The surface covered by this antibody Fv was a largely polar patch of loops and short helical segments on a bacterial DUF488 domain-containing protein. None of these binders was made or assayed, so every structure and every effect on binding is a prediction.

Target sequence: MLKLKRVYDGVSQQDGKRILVDGVWPRGIKKEDLEHDEWYKDIAPSADLRKWFDHDADKWEEFKKKYKKELKNQKELVDKIKEDADGHNVTLLYAAKETEHNQAVVIKEYIDGK

Starting Fv: VH: QVQLQESGPGLVKPSETLSLTCTVSGFQIRLNRAHWVRQAPGKGLEWLGVIENPGTTYYNTPFTSRLTISVDTSKNQFSLKLSSVTAADTAVYYCARMFFRFFDHWGQGTLVTVSS VL: EIVLTQSPDFQSVTPKEKVTITCRASQSVSNYLHWYQQKPDQSPKLLIKHATTLESGIPSRFSGSGSGTDFTLTINSLEAEDAATYYCQQSYNYPFTFGQGTKLEIK

Numbering runs sequentially along each chain; binder residues carry VH or VL, and unprefixed residues belong to the target. In the starting model, VH CDR-H1 and CDR-H2 followed the target from Y8 to Q13. The backbones of VL S91 and VL Y92 hydrogen-bonded to Q13, while VL Y94 and VL F96 packed against it. In CDR-H3, VH F99 and VH F100 covered the acidic stretch from E32 to H36.

The first mutant, VH R33W, was predicted to weaken binding. This CDR-H1 arginine had rested against V11. Tryptophan might seem a good partner for valine, but the mutant could not be placed reliably, perhaps because a rigid ring cannot follow the path of a long, flexible side chain.

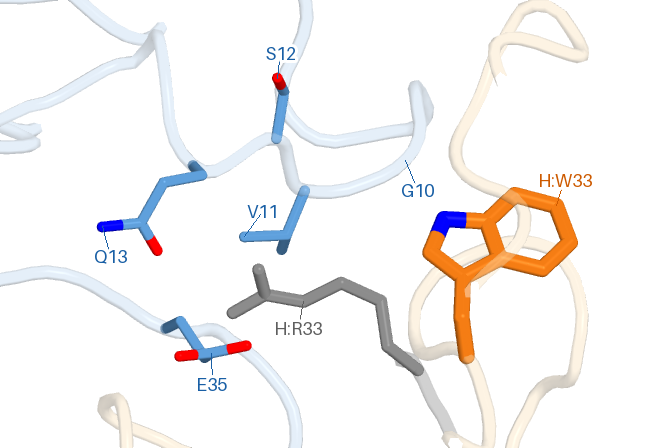
VH R33W is shown with the old side chain in gray, the new one in orange, and target G10, V11, S12, Q13 and E35 in blue. Here and below, any dashes link polar atoms that lie close in one sampled model; the text follows the consensus of the predictions, so the two can differ.

VH E52A also weakened predicted binding. In CDR-H2, the glutamate had packed against S12 and hydrogen-bonded to it and to the Q13 backbone. A methyl group can form no such bonds, and no convincing pose emerged.

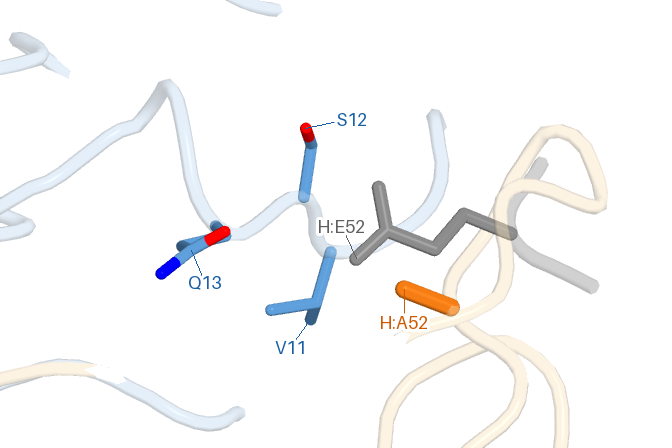
VH E52A is shown beside target V11, S12 and Q13.

With VH Q28Y, binding was predicted to stay about the same. This CDR-H1 position traded a hydrogen bond to the G28 backbone for packing against D33, apparently an even exchange. The starting design remained the incumbent, the best so far.

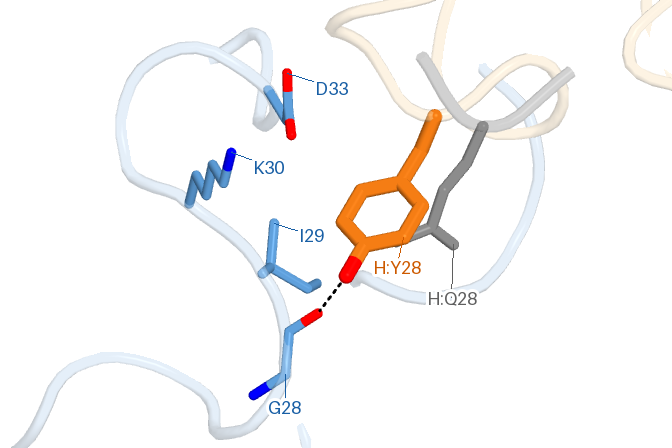
VH Q28Y appears with target G28, I29, K30 and D33.

VH Y58H was predicted to weaken binding. The CDR-H2 tyrosine had only grazed Q14, and the mutant's placement was uncertain, so the contacts did not explain the loss.

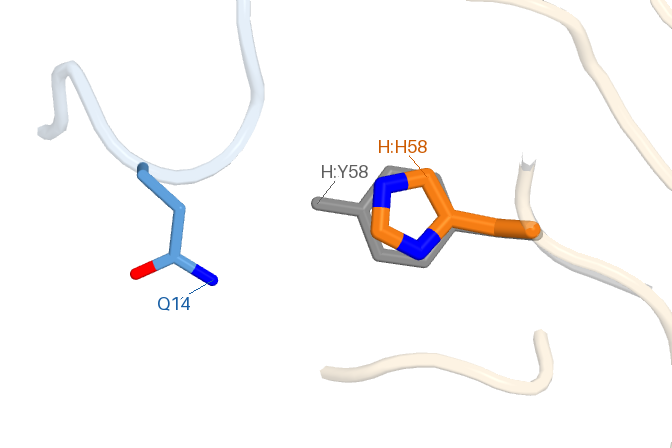
VH Y58H is drawn with target Q14.

Reversing a CDR-H3 charge with VH R101D was predicted to weaken binding greatly. The arginine had only brushed G16 and E35, but electrostatics act beyond direct contact. An aspartate facing this acidic stretch was plausibly repelled, though there was no dependable pose to inspect.

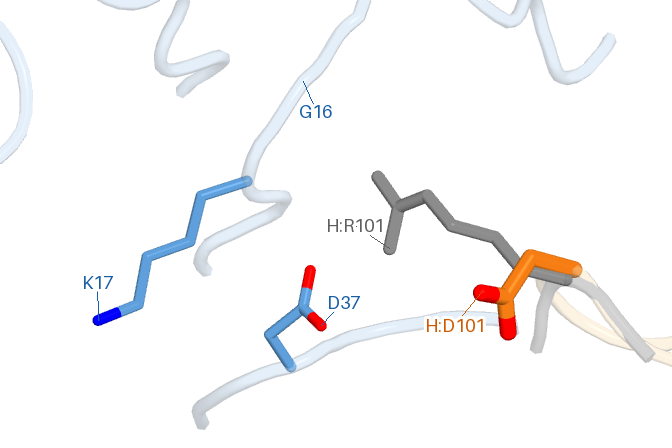
VH R101D, laid onto the earlier design's pose, is shown with target G16, K17 and D37.

For VH E52R, the prediction was much weaker binding. The mutant found no settled position on the target. Longer than glutamate and oppositely charged, arginine probably could not reproduce its fit against S12 and the Q13 backbone.

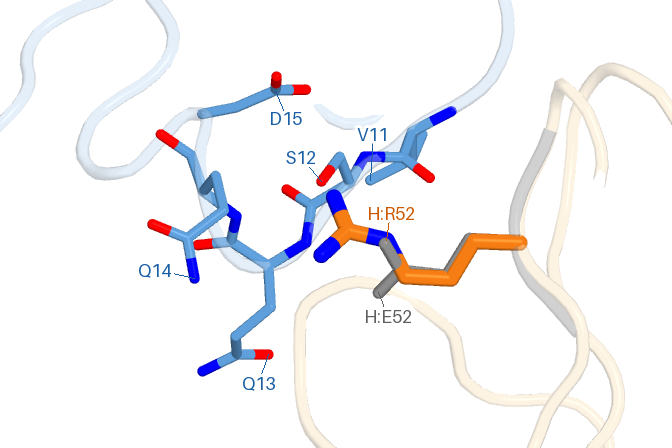
VH E52R is overlaid on the earlier design's pose, with target V11 through D15.

VH E52F was expected to weaken binding and gave no trustworthy pose. A phenyl ring offers packing surface, but nothing to replace glutamate's hydrogen bonds to S12 and Q13.

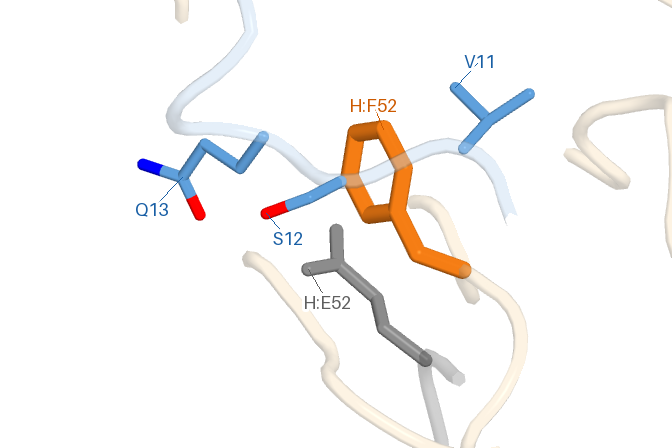
VH E52F appears beside target V11, S12 and Q13.

VH E52Q weakened computed binding too, again without a reliable pose. Glutamine keeps nearly the shape of glutamate but replaces the carboxylate with a neutral amide. Together with alanine, arginine and phenylalanine, it suggested that the site at S12 and Q13 preferred a charged hydrogen-bond acceptor.

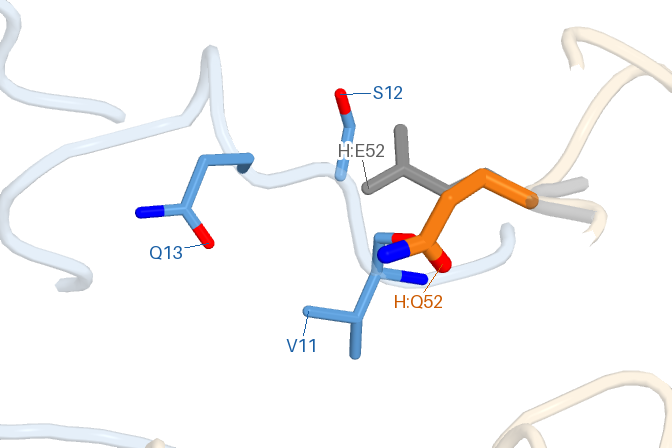
VH E52Q is laid onto the earlier design's pose beside target V11, S12 and Q13.

VH Q28T was predicted to strengthen binding. Where glutamine had reached to the G28 backbone, threonine hydrogen-bonded to D33 through both its backbone and its side chain. VH N32 also gained a hydrogen bond to D33, and VH R33 gained one to Q13. A short hydroxyl side chain and its own backbone amide are well suited to sharing a carboxylate, and this may have helped seat CDR-H1. This mutant became the incumbent, and its threonine was carried forward.

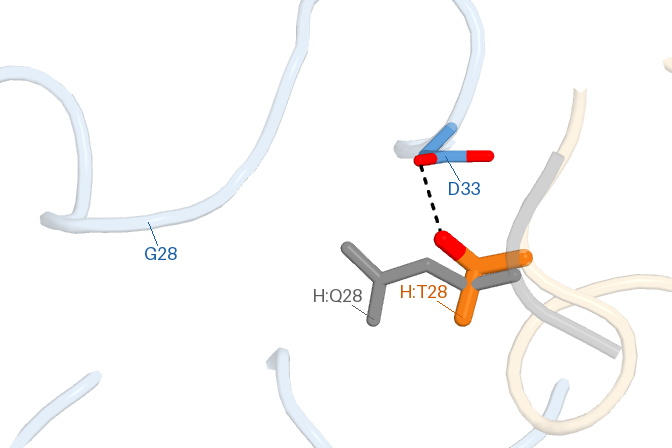
VH Q28T is shown with target G28 and D33.

Against the new incumbent, VH L31F was predicted to weaken binding sharply. The CDR-H1 leucine had packed on Y8, whereas the mutant could not be positioned with confidence. There may have been too little room for the larger, flat ring.

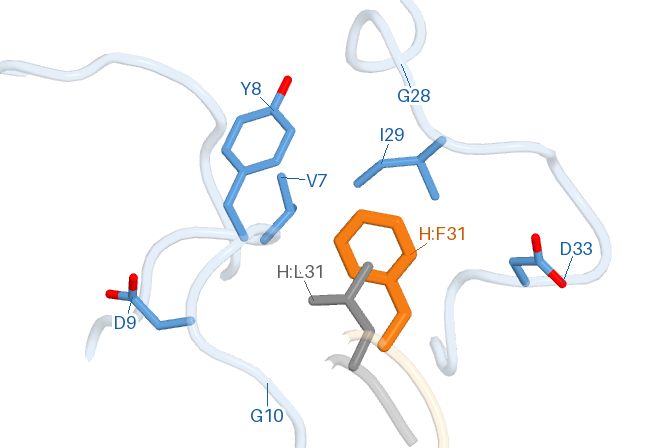
VH L31F appears among target V7, Y8, D9, G10, G28, I29 and D33.

VH R33G greatly weakened predicted binding. Arginine's packing on V11 and hydrogen bond to Q13 disappeared, and glycine made no lasting contact. VH L31 gained a backbone-to-backbone bond with V11, but the VH T28 backbone and VH N32 let go of D33, and VH F99 came off L34. The arginine therefore seemed to support the interface beyond its own contacts.

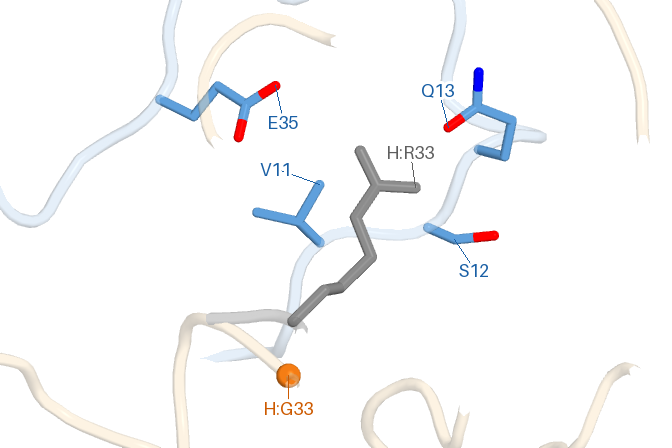
VH R33G is drawn with target V11, S12, Q13 and E35.

Binding was predicted to weaken with VH F27H. Both rings only skimmed D33, yet the mutant lost the hydrogen bonds from VH T28 and VH N32 to that aspartate. The phenylalanine may have served mainly to hold CDR-H1 in shape.

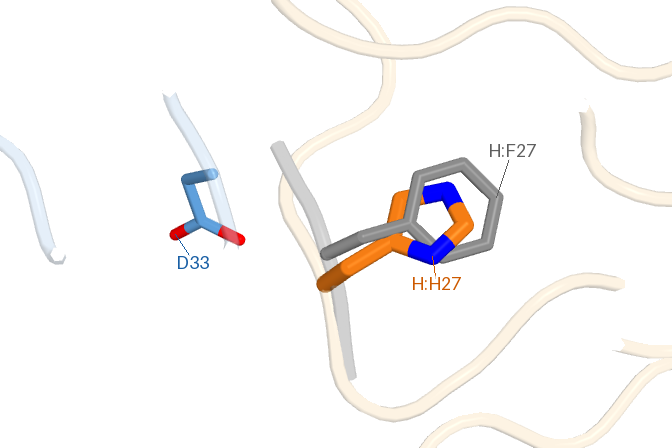
VH F27H is shown beside target D33.

VH F99K was predicted to weaken binding. The phenylalanine had lain across E32, D33, L34 and E35. Lysine formed a salt bridge with D33 and a hydrogen bond to the E32 backbone, but packed only on D33. VH T28 also lost its bonds to D33, and VH R30 its bond to the Y8 backbone. A complementary charge apparently did not repay the loss of broad packing and the disturbance to CDR-H1.

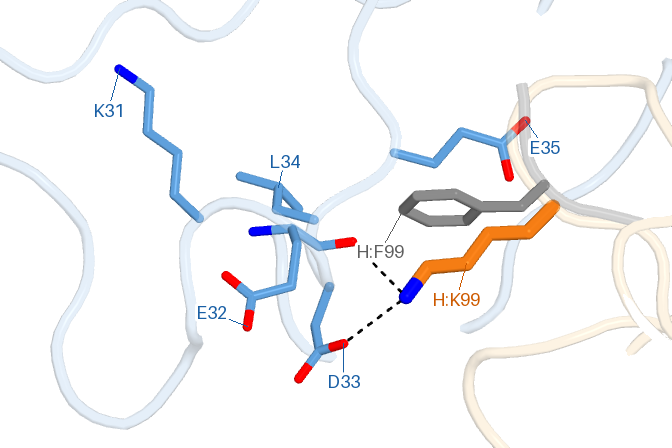
VH F99K appears with target K31 through E35.

In CDR-L3, VL Y94T weakened modelled binding. Tyrosine had packed against Q13, which the shorter threonine scarcely reached. VH Y58 picked up packing on Q13, but VH R33 lost its hydrogen bond there, and the VH T28 backbone and VH N32 lost theirs to D33. The ring probably helped hold Q13 between the chains.

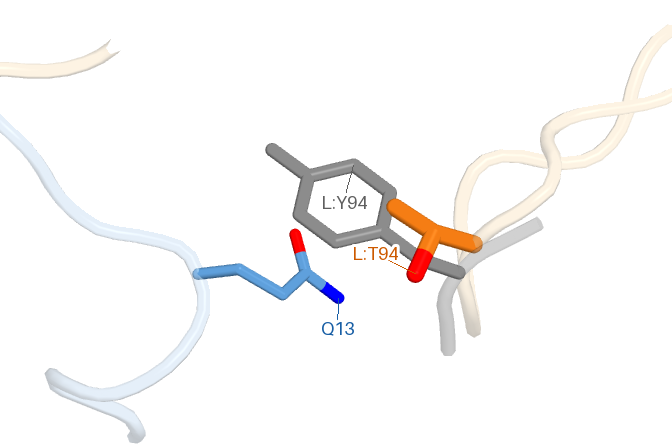
VL Y94T is drawn beside target Q13.

VH R33F was predicted to weaken binding severely and left the pose unresolved. Phenylalanine could in principle pack on V11, but could not supply arginine's hydrogen bond to Q13. Taken with tryptophan and glycine, it pointed to a need for reach, flexibility and a polar tip together.

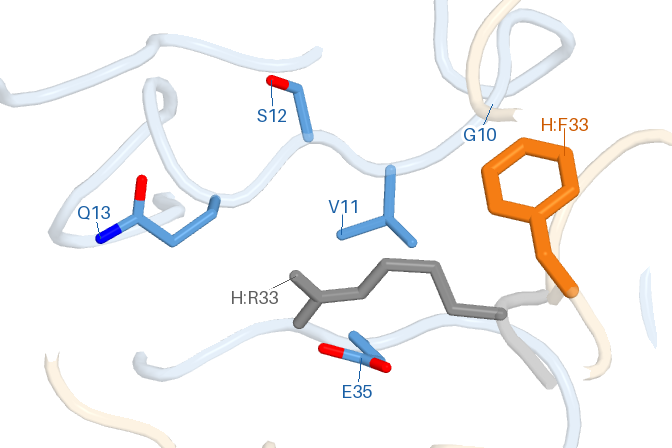
VH R33F is shown with target G10, V11, S12, Q13 and E35.

VH T28S left predicted binding essentially unchanged, and the incumbent kept its threonine. Serine retained the backbone hydrogen bond to D33, while the side-chain bond and the one from VH N32 dropped away. A small polar residue here thus seemed to matter more than those particular bonds.

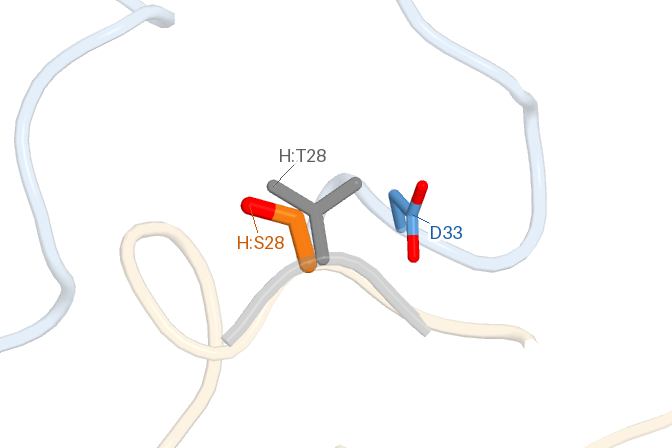
VH T28S appears beside target D33.

VH F100L was predicted to strengthen binding, and this mutant became the incumbent. Leucine preserved the backbone hydrogen bond to E35 and the packing on E35 and H36, while neighbouring VH R101 gained a salt bridge with D37. The smaller side chain may have let CDR-H3 settle with that arginine closer to the aspartate. The gain came even though the VH T28 backbone and VH N32 lost their bonds to D33.

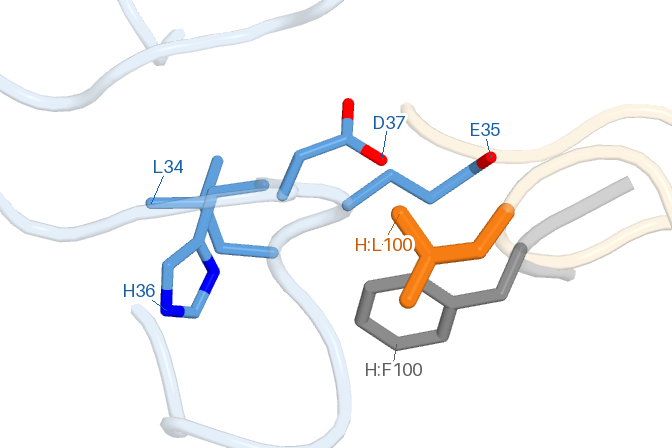
VH F100L is drawn with target L34, E35, H36 and D37.

The best design overall therefore carried the mutations VH Q28T and VH F100L. It was predicted to bind far more strongly than the start, although its modelled interface was only moderately confident.

Final Fv: VH: QVQLQESGPGLVKPSETLSLTCTVSGFTIRLNRAHWVRQAPGKGLEWLGVIENPGTTYYNTPFTSRLTISVDTSKNQFSLKLSSVTAADTAVYYCARMFLRFFDHWGQGTLVTVSS VL: EIVLTQSPDFQSVTPKEKVTITCRASQSVSNYLHWYQQKPDQSPKLLIKHATTLESGIPSRFSGSGSGTDFTLTINSLEAEDAATYYCQQSYNYPFTFGQGTKLEIK

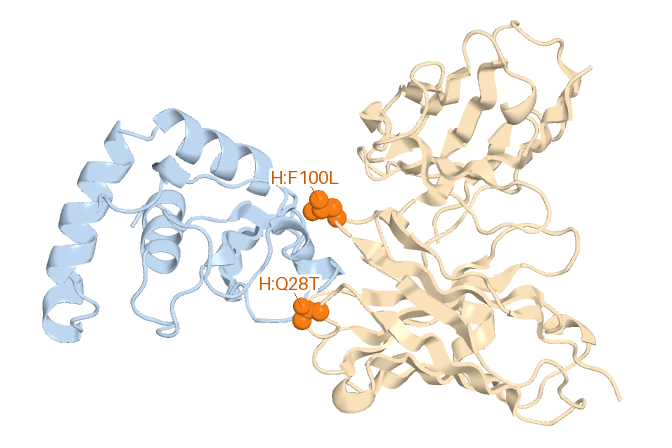
The whole final complex is shown with the target in pale blue, the binder in pale orange, and the side chains that differ from the start as orange spheres.

Along the target's Y8 to Q13 segment, the predictions favored closely matched side chains: leucine at VH 31 against Y8, arginine at VH 33 spanning V11 and Q13, and glutamate at VH 52 for S12 and the Q13 backbone. They also favored an aromatic ring at VL 94 against Q13. Over the acidic stretch, they preferred a broad hydrophobic face at VH 99, leucine over phenylalanine at VH 100, and a positive charge at VH 101, which in the final model bonded to D37 and the G16 backbone. A small hydroxyl-bearing residue suited VH 28, although it was not among the final model's main contacts.

The predictions argued against an aromatic ring at VH 31 or VH 33, removing the VH 33 side chain, giving up the VH 52 carboxylate, placing an acid at VH 101, or trading the packing at VH 99 for a salt bridge. They also favored keeping VH F27 and VH Y58, where histidine weakened predicted binding despite how lightly those residues touched the target.